# Nanobody mutants against a Saccharomycetales ribosomal protein/NADH dehydrogenase domain-containing protein

Target sequence: MSKYVLPKAVKEIRFHLSQVAEASTPLRNFLVSSYPTLHKNNPALPILIREAQSAKPTVFVRFEKGVEVKKDLNGLDKSQIEGELKNLLGI

Starting nanobody, numbered sequentially along the chain: QVQLQESGGGLVQAGGSLRLSCTTSGFTVSDNDLSWFRQAPGEEREFVGAIFGSGGGTYYADSVKGRFTISRDNAKNTFYLQMNSLKTEDTAVYYCAADIDDDDTDKAKKYWGQGTQVTVSS

Structure prediction before any mutation:
Amino acid sequence: MSKYVLPKAVKEIRFHLSQVAEASTPLRNFLVSSYPTLHKNNPALPILIREAQSAKPTVFVRFEKGVEVKKDLNGLDKSQIEGELKNLLGI
Amino acid sequence: QVQLQESGGGLVQAGGSLRLSCTTSGFTVSDNDLSWFRQAPGEEREFVGAIFGSGGGTYYADSVKGRFTISRDNAKNTFYLQMNSLKTEDTAVYYCAADIDDDDTDKAKKYWGQGTQVTVSS
């Protein structure tokens, strides 16, 4: 099964989260389970994890021609985060 | 120019320990993520673990959790993978990888090292 095979238009994924805050725990758990698959199925795609003590859980997706969208993930559980990410990535 | 170089691989007996190094240049170690992957013969590359930017959080695949530890030395631009309680299933080529922002283009790129062989004998 080819989970997380992303469209060519997706050029970069960036996650911001806190290494300590509980608000970021669902995103951290999502990344633990999904980060290997994202890399495996998209070996050329940069996936950046940026942690800061005060960071709110957020995802940014950059597309062709410099188009970037972001989504606030605060308050979402792991399955909701997966759903939002798939929606942003068009998958 | 971004470079990553693994070292420290070799032959070790099951139950033994080995420490791999990933020496880096061309980017700021404290600001960027580094991941370890491995690839056994005939298999796809497998995520082993990662250490993330300024927070230093670490994540591990279930198959190595509790046995492997990732750390870094920012002054030496080096990341480490400490492997303890090695099993024959850990035999693989180990790679480090980094996802690095390009200062001038605002485009990230993924870089890989060349790999270092770890062989665990029974």

Every structure and effect described here was predicted, and none rests on a binding measurement.

## CDR1, CDR2 and the contacts around target Y35 and R50

The G57T mutation in CDR2 increased predicted affinity, and this mutant became the baseline. Threonine, like glycine, only grazed target E51. Elsewhere, binder Y59 gained packing against target L31, while binder S54 lost its hydrogen bond to the backbone of target E51. These small shifts did not clearly explain the gain.

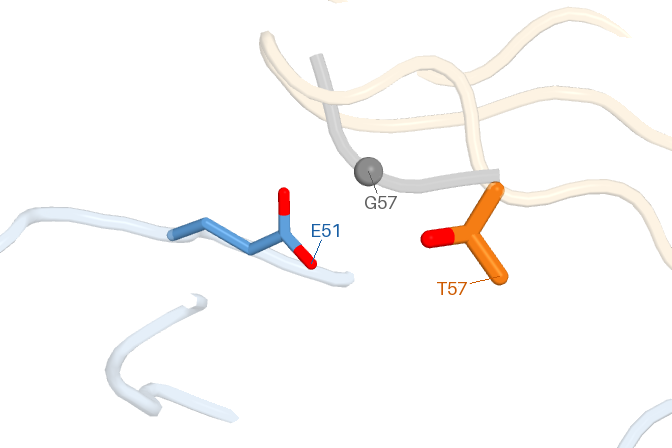
G57T is shown beside target E51, with the old residue in gray, the new side chain in orange and the target in blue. The close-ups each come from a single predicted structure, whose polar contacts are dashed; a bond that most other predictions lack is treated as absent in the text.

D33T in CDR1 left the ranking essentially unchanged and was not kept. The aspartate had formed a hydrogen bond to the backbone of target I49 and a salt bridge with target R50. Threonine preserved only the hydrogen bond, which suggested that this was the more valuable interaction.

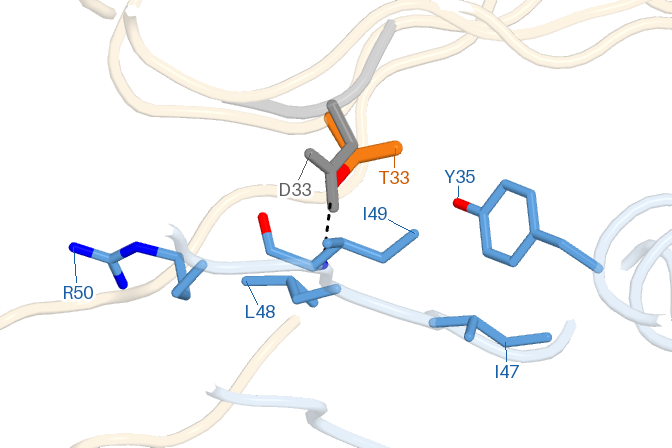
D33T is shown with target L48, I49 and R50.

Combining D31V in CDR1 with K110Q in CDR3 sharply decreased predicted affinity. Binder D31 had only brushed target R50, whereas K110 had rested on target loop residues P43 and A44. The mutant could not be placed reliably on the target, and the effects of the two mutations could not be separated.

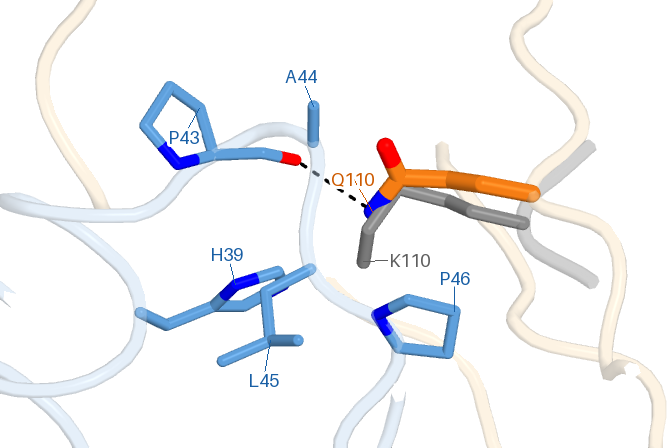
K110Q is shown by target H39 and the P43 to P46 loop.

The CDR2 double mutant A50V and Y59D ranked far lower, with no dependable binding geometry. In the baseline, A50 had touched target Y35, and Y59 had covered target L31, V32 and Y35. A carboxylate would suit this hydrophobic helical surface poorly, and valine might crowd it, so either mutation could have been responsible.

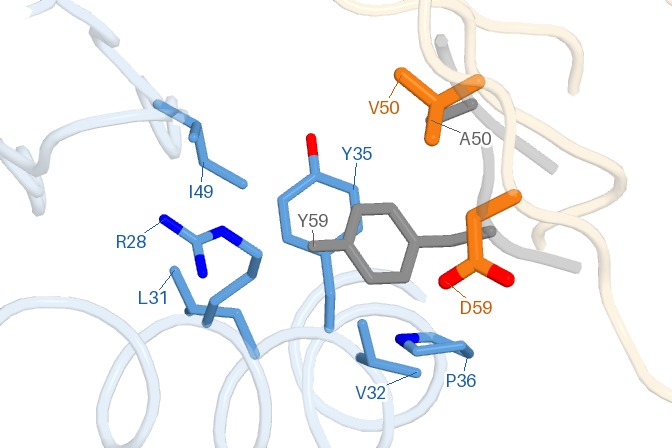
Y59D and A50V are shown against target L31, V32 and Y35.

## CDR3 and the target strands and loop around L48

D101I in CDR3 ranked higher and was carried forward. The aspartate had formed salt bridges with target R14 and R50 but also lay near the negative charge of target E12. Isoleucine packed against target R14 and L48, and binder D106 gained a salt bridge and a backbone hydrogen bond to that same arginine. Relief of the repulsion probably helped, perhaps along with the new packing.

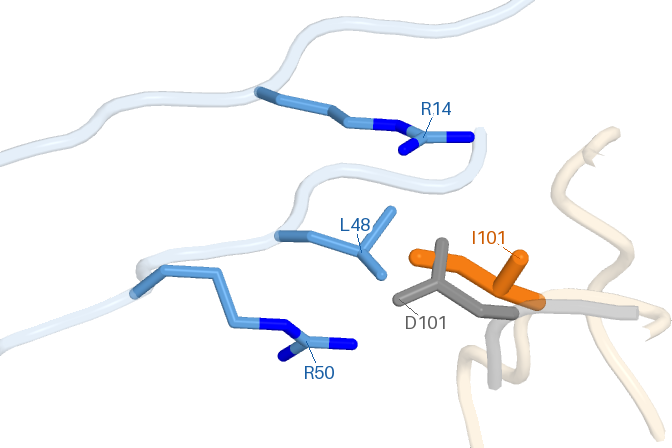
D101I is shown among target R14, L48 and R50.

Predicted affinity decreased when D99T and K107R were made together in CDR3. Position 99 still lay against target P46 and L48, and position 107 still put a positive charge beside target R62. Binder D33 gained packing on target L48, and binder K110 a hydrogen bond to the backbone of target P43. However, I101 and D106 lost their interactions with target R14, a possible cost that could not be assigned to either mutation.

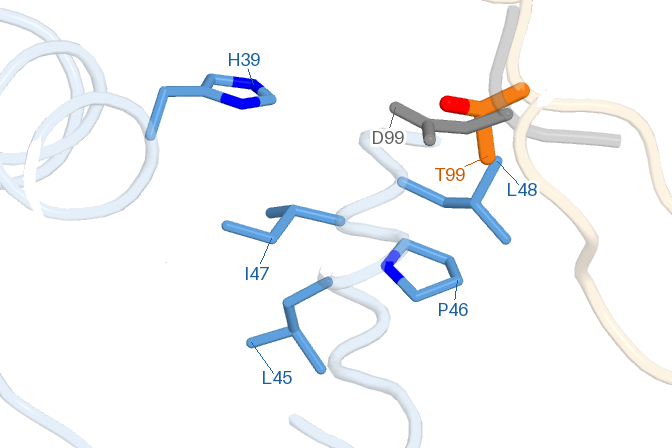
D99T is shown with target P46, I47 and L48.

A mutant carrying N32D in CDR1 and G56V in CDR2 ranked level with the baseline, which was retained. Position 32 made only glancing contact with target R50 as either residue, and position 56 never engaged the target consistently. Both seemed too peripheral for these changes to matter.

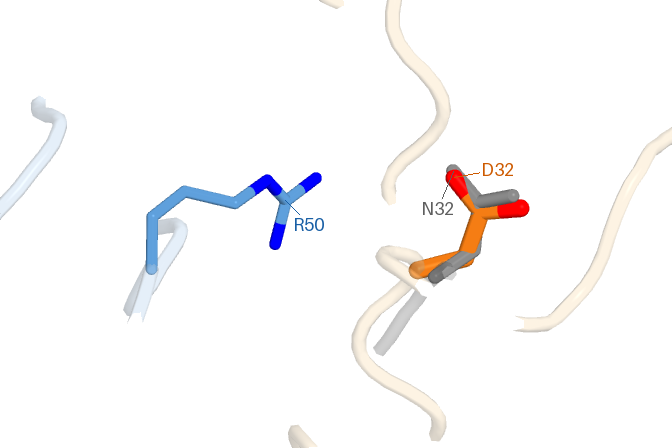
N32D is shown near target R50.

D106Q with A108E, both in CDR3, caused a large decrease in predicted affinity and left no credible model of the complex. D106 had paired with target R14, while A108 had nestled against target E12, P46 and L48, with its backbone hydrogen-bonded to E12. Glutamine gave up the charge needed for the salt bridge, and glutamate brought bulk and like charge toward target E12. Either could have disrupted the interface.

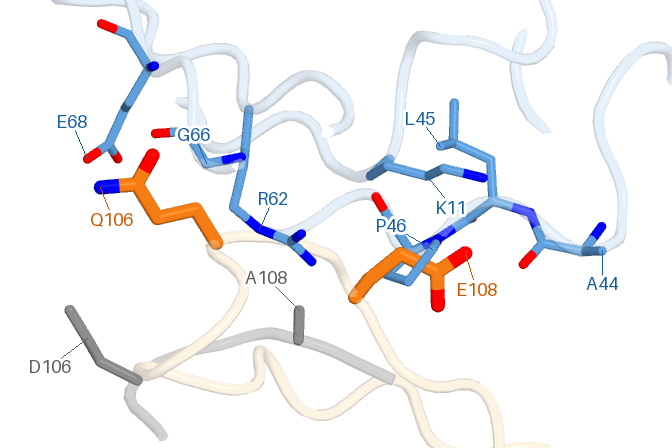
A108E and D106Q are laid onto the baseline pose near target K11, P46 and R62.

On its own, K107Y ranked lower. Tyrosine kept the packing against target R62 and removed the pairing of like charges, which might have been expected to help. Yet binder D106 lost both bonds to target R14, and framework F47 lost contact with target K40. The penalty may therefore have been indirect, arising from how CDR3 was seated.

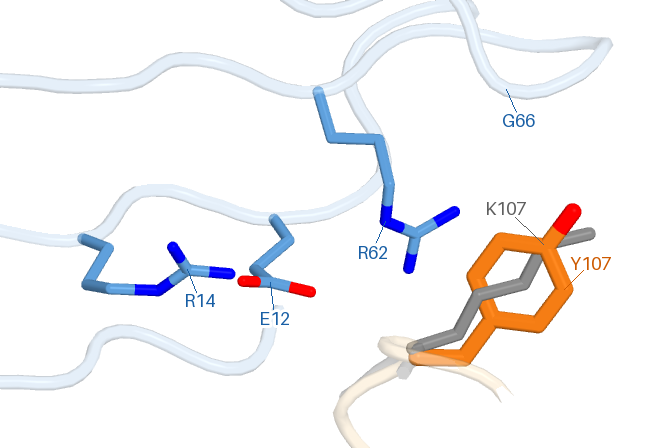
K107Y is shown with target E12, R14 and R62.

Predicted affinity decreased steeply with D99Y. The short aspartate had fitted against target P46 and L48, whereas the tyrosine mutant had no well-defined placement. An aromatic ring may have been too large for this space, despite the nonpolar neighbors.

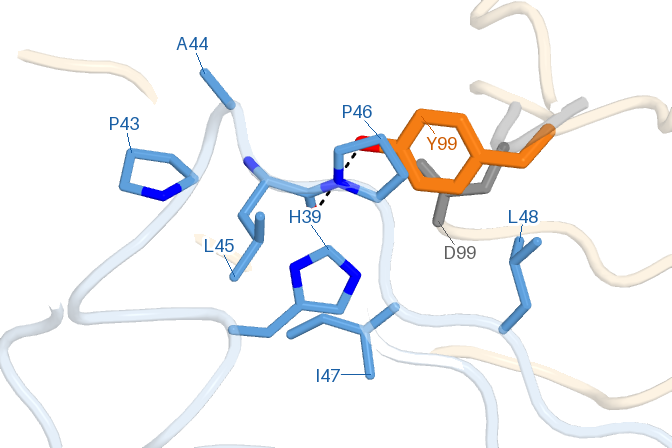
D99Y is shown near target H39, P46 and L48.

## CDR2 against target Y35, I49 and E51

F52M and S54K together ranked far higher, and both CDR2 mutations entered the baseline. Phenylalanine had packed only against target I49 in the preceding baseline, while methionine reached both I49 and Y35. Position 54 stayed in marginal contact with target E51. A better fit of the flexible methionine was a plausible explanation, although this mutant did not isolate it.

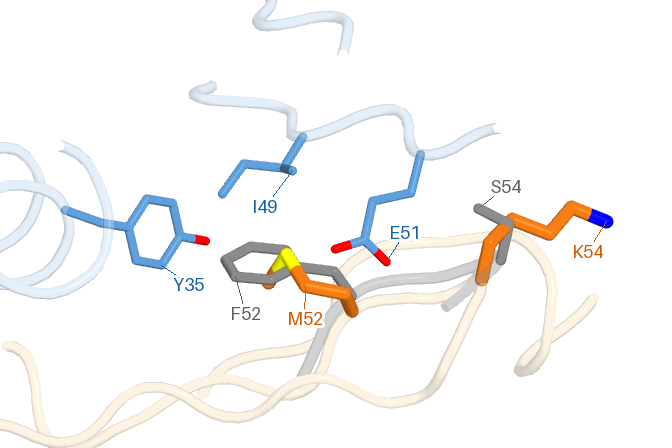
F52M and S54K are shown with target Y35, I49 and E51.

Pairing A50V with I101E greatly decreased predicted affinity. Valine still touched target Y35, but binder M52 no longer did. Glutamate kept contact with target L48 while returning a negative charge to the vicinity of target E12, and the interactions of positions 101 and 106 with target R14 disappeared. Crowding in CDR2 and repulsion in CDR3 could both have contributed.

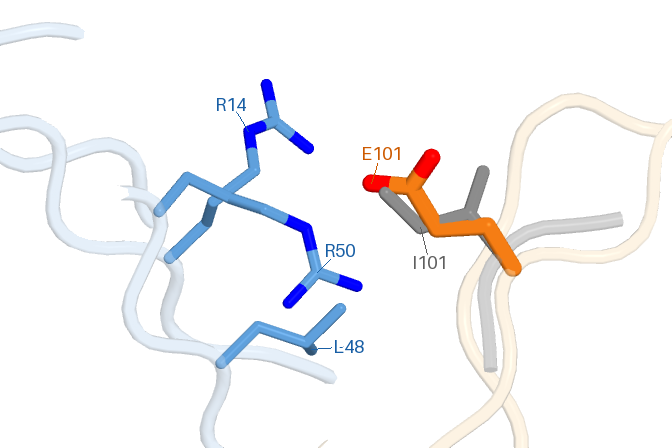
I101E is shown among target R14, L48 and R50.

The A50I and T57S mutant ranked far below the baseline. By this stage T57 formed a hydrogen bond with target E51, and serine preserved it. Isoleucine maintained contact with target Y35, but framework F47 lost its own packing on that ring. Every mutant that enlarged A50 fared badly, suggesting limited room there, though each carried a second mutation.

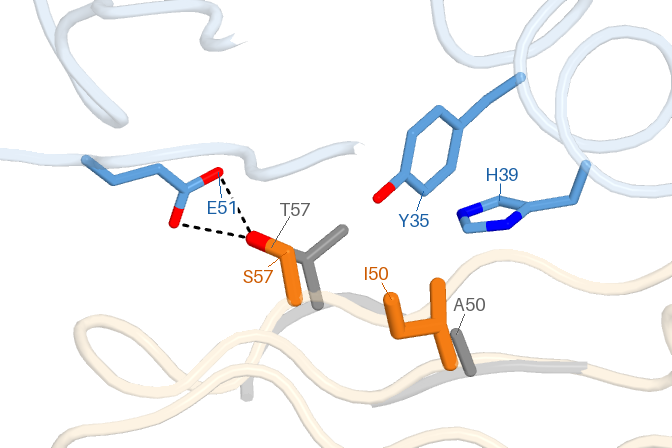
A50I and T57S are shown with target Y35, H39 and E51.

## The target loop at P43 to P46 and the adjoining strand

D99L produced a large decrease in predicted affinity. Leucine might seem a natural partner for target P46 and L48, which the aspartate had contacted, but no trustworthy complex emerged. As with tyrosine, the result suggested that this position needed a small polar residue, possibly to support the shape of CDR3.

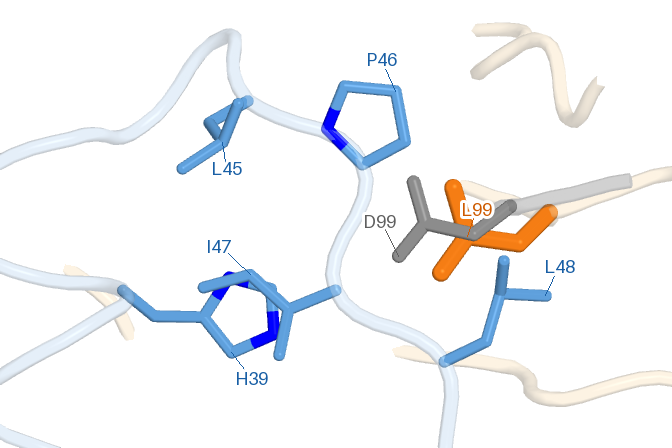
D99L is shown beside target L45, P46 and L48.

K110Y also ranked much lower. Lysine had lain along target P43, A44 and P46, and the mutant's position on the target was left uncertain. A slender, flexible side chain may follow this loop better than a rigid ring, or the charge may have mattered.

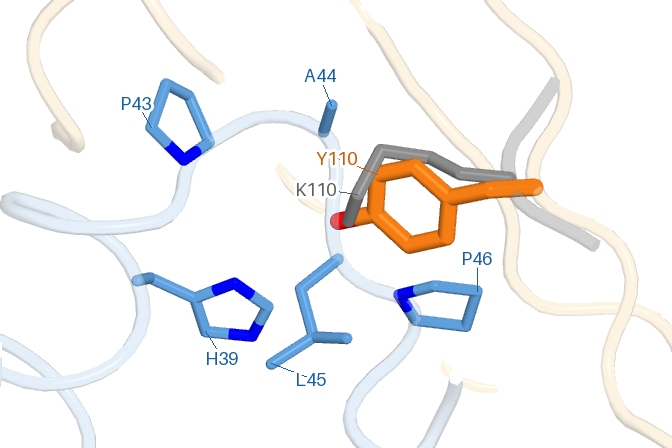
K110Y is superimposed on the baseline pose by target P43, A44 and P46.

With D33K and D99V combined, predicted affinity decreased greatly and no reliable arrangement was found. D33 had bonded to the backbone of target I49, and D99 had sat against target P46 and L48. A lysine side chain cannot accept a hydrogen bond as aspartate does, and valine made position 99 nonpolar. Their separate costs remained unknown.

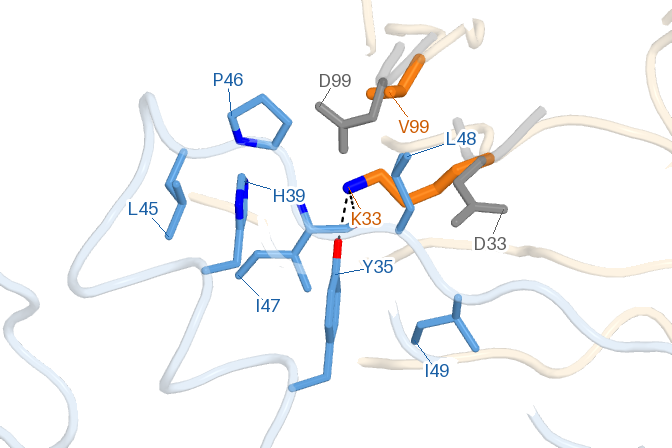
D33K and D99V are shown along target P46, L48 and I49.

K54S with I101T made no appreciable difference to the ranking, so the baseline stood. Serine packed against target E51 and bonded to its backbone, where lysine had hardly made contact. Threonine gave up the isoleucine's packing and only skimmed target L48 and R50. Binder D106 lost its bonds to target R14, while binder A108 gained a backbone hydrogen bond to target R62. Gains and losses may have cancelled, but K54, I101 and the D106 bonds did not appear indispensable.

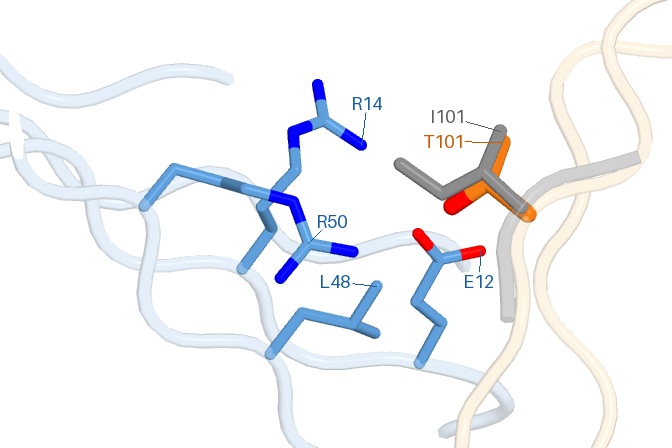
I101T is shown with target E12, R14, L48 and R50.

The D33S mutant ranked lower. Serine stayed just within reach of target I49 but lost the aspartate's hydrogen bond to its backbone. Because threonine had earlier kept both the bond and the rank, this loss was the likely cause.

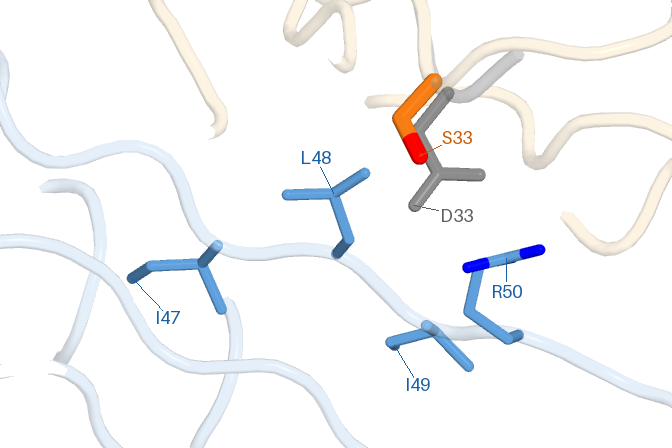
D33S is shown beside target I47 through R50.

## The interface as a whole

The best design carried F52M, S54K, G57T and D101I. It ranked far higher than the starting nanobody, and its interface was predicted with moderate confidence.

Its sequence: QVQLQESGGGLVQAGGSLRLSCTTSGFTVSDNDLSWFRQAPGEEREFVGAIMGKGGTTYYADSVKGRFTISRDNAKNTFYLQMNSLKTEDTAVYYCAADIIDDDTDKAKKYWGQGTQVTVSS

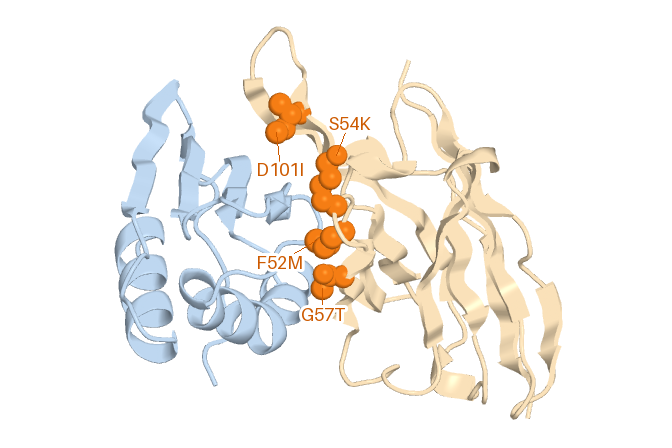
The whole complex is shown with the target in pale blue, the binder in pale orange and the side chains that differ from the start as orange spheres.

The predictions favored hydrophobic coverage around target Y35 and I49, supplied by binder F47, M52 and Y59 alongside a small A50. Framework F37 and W112 extended that coverage toward target P43. Along the target strand, they favored a side chain at binder position 33 that could hydrogen-bond to the I49 backbone, as aspartate and threonine did, and threonine over glycine at position 57, near target E51.

In CDR3, the preferred residues were aspartate at 99, an uncharged side chain at 101, a small alanine at 108 and lysines at 107 and 110, with D106 available to pair with target R14. Single mutations argued against leucine or tyrosine at binder position 99, tyrosine at 107 or 110, and serine at 33. Double mutants suggested, less firmly, avoiding extra bulk at 50 and negative charge at 59 or 108. Aspartate at 101 ranked below isoleucine despite its salt bridges, so acidic side chains near target E12 appeared best avoided.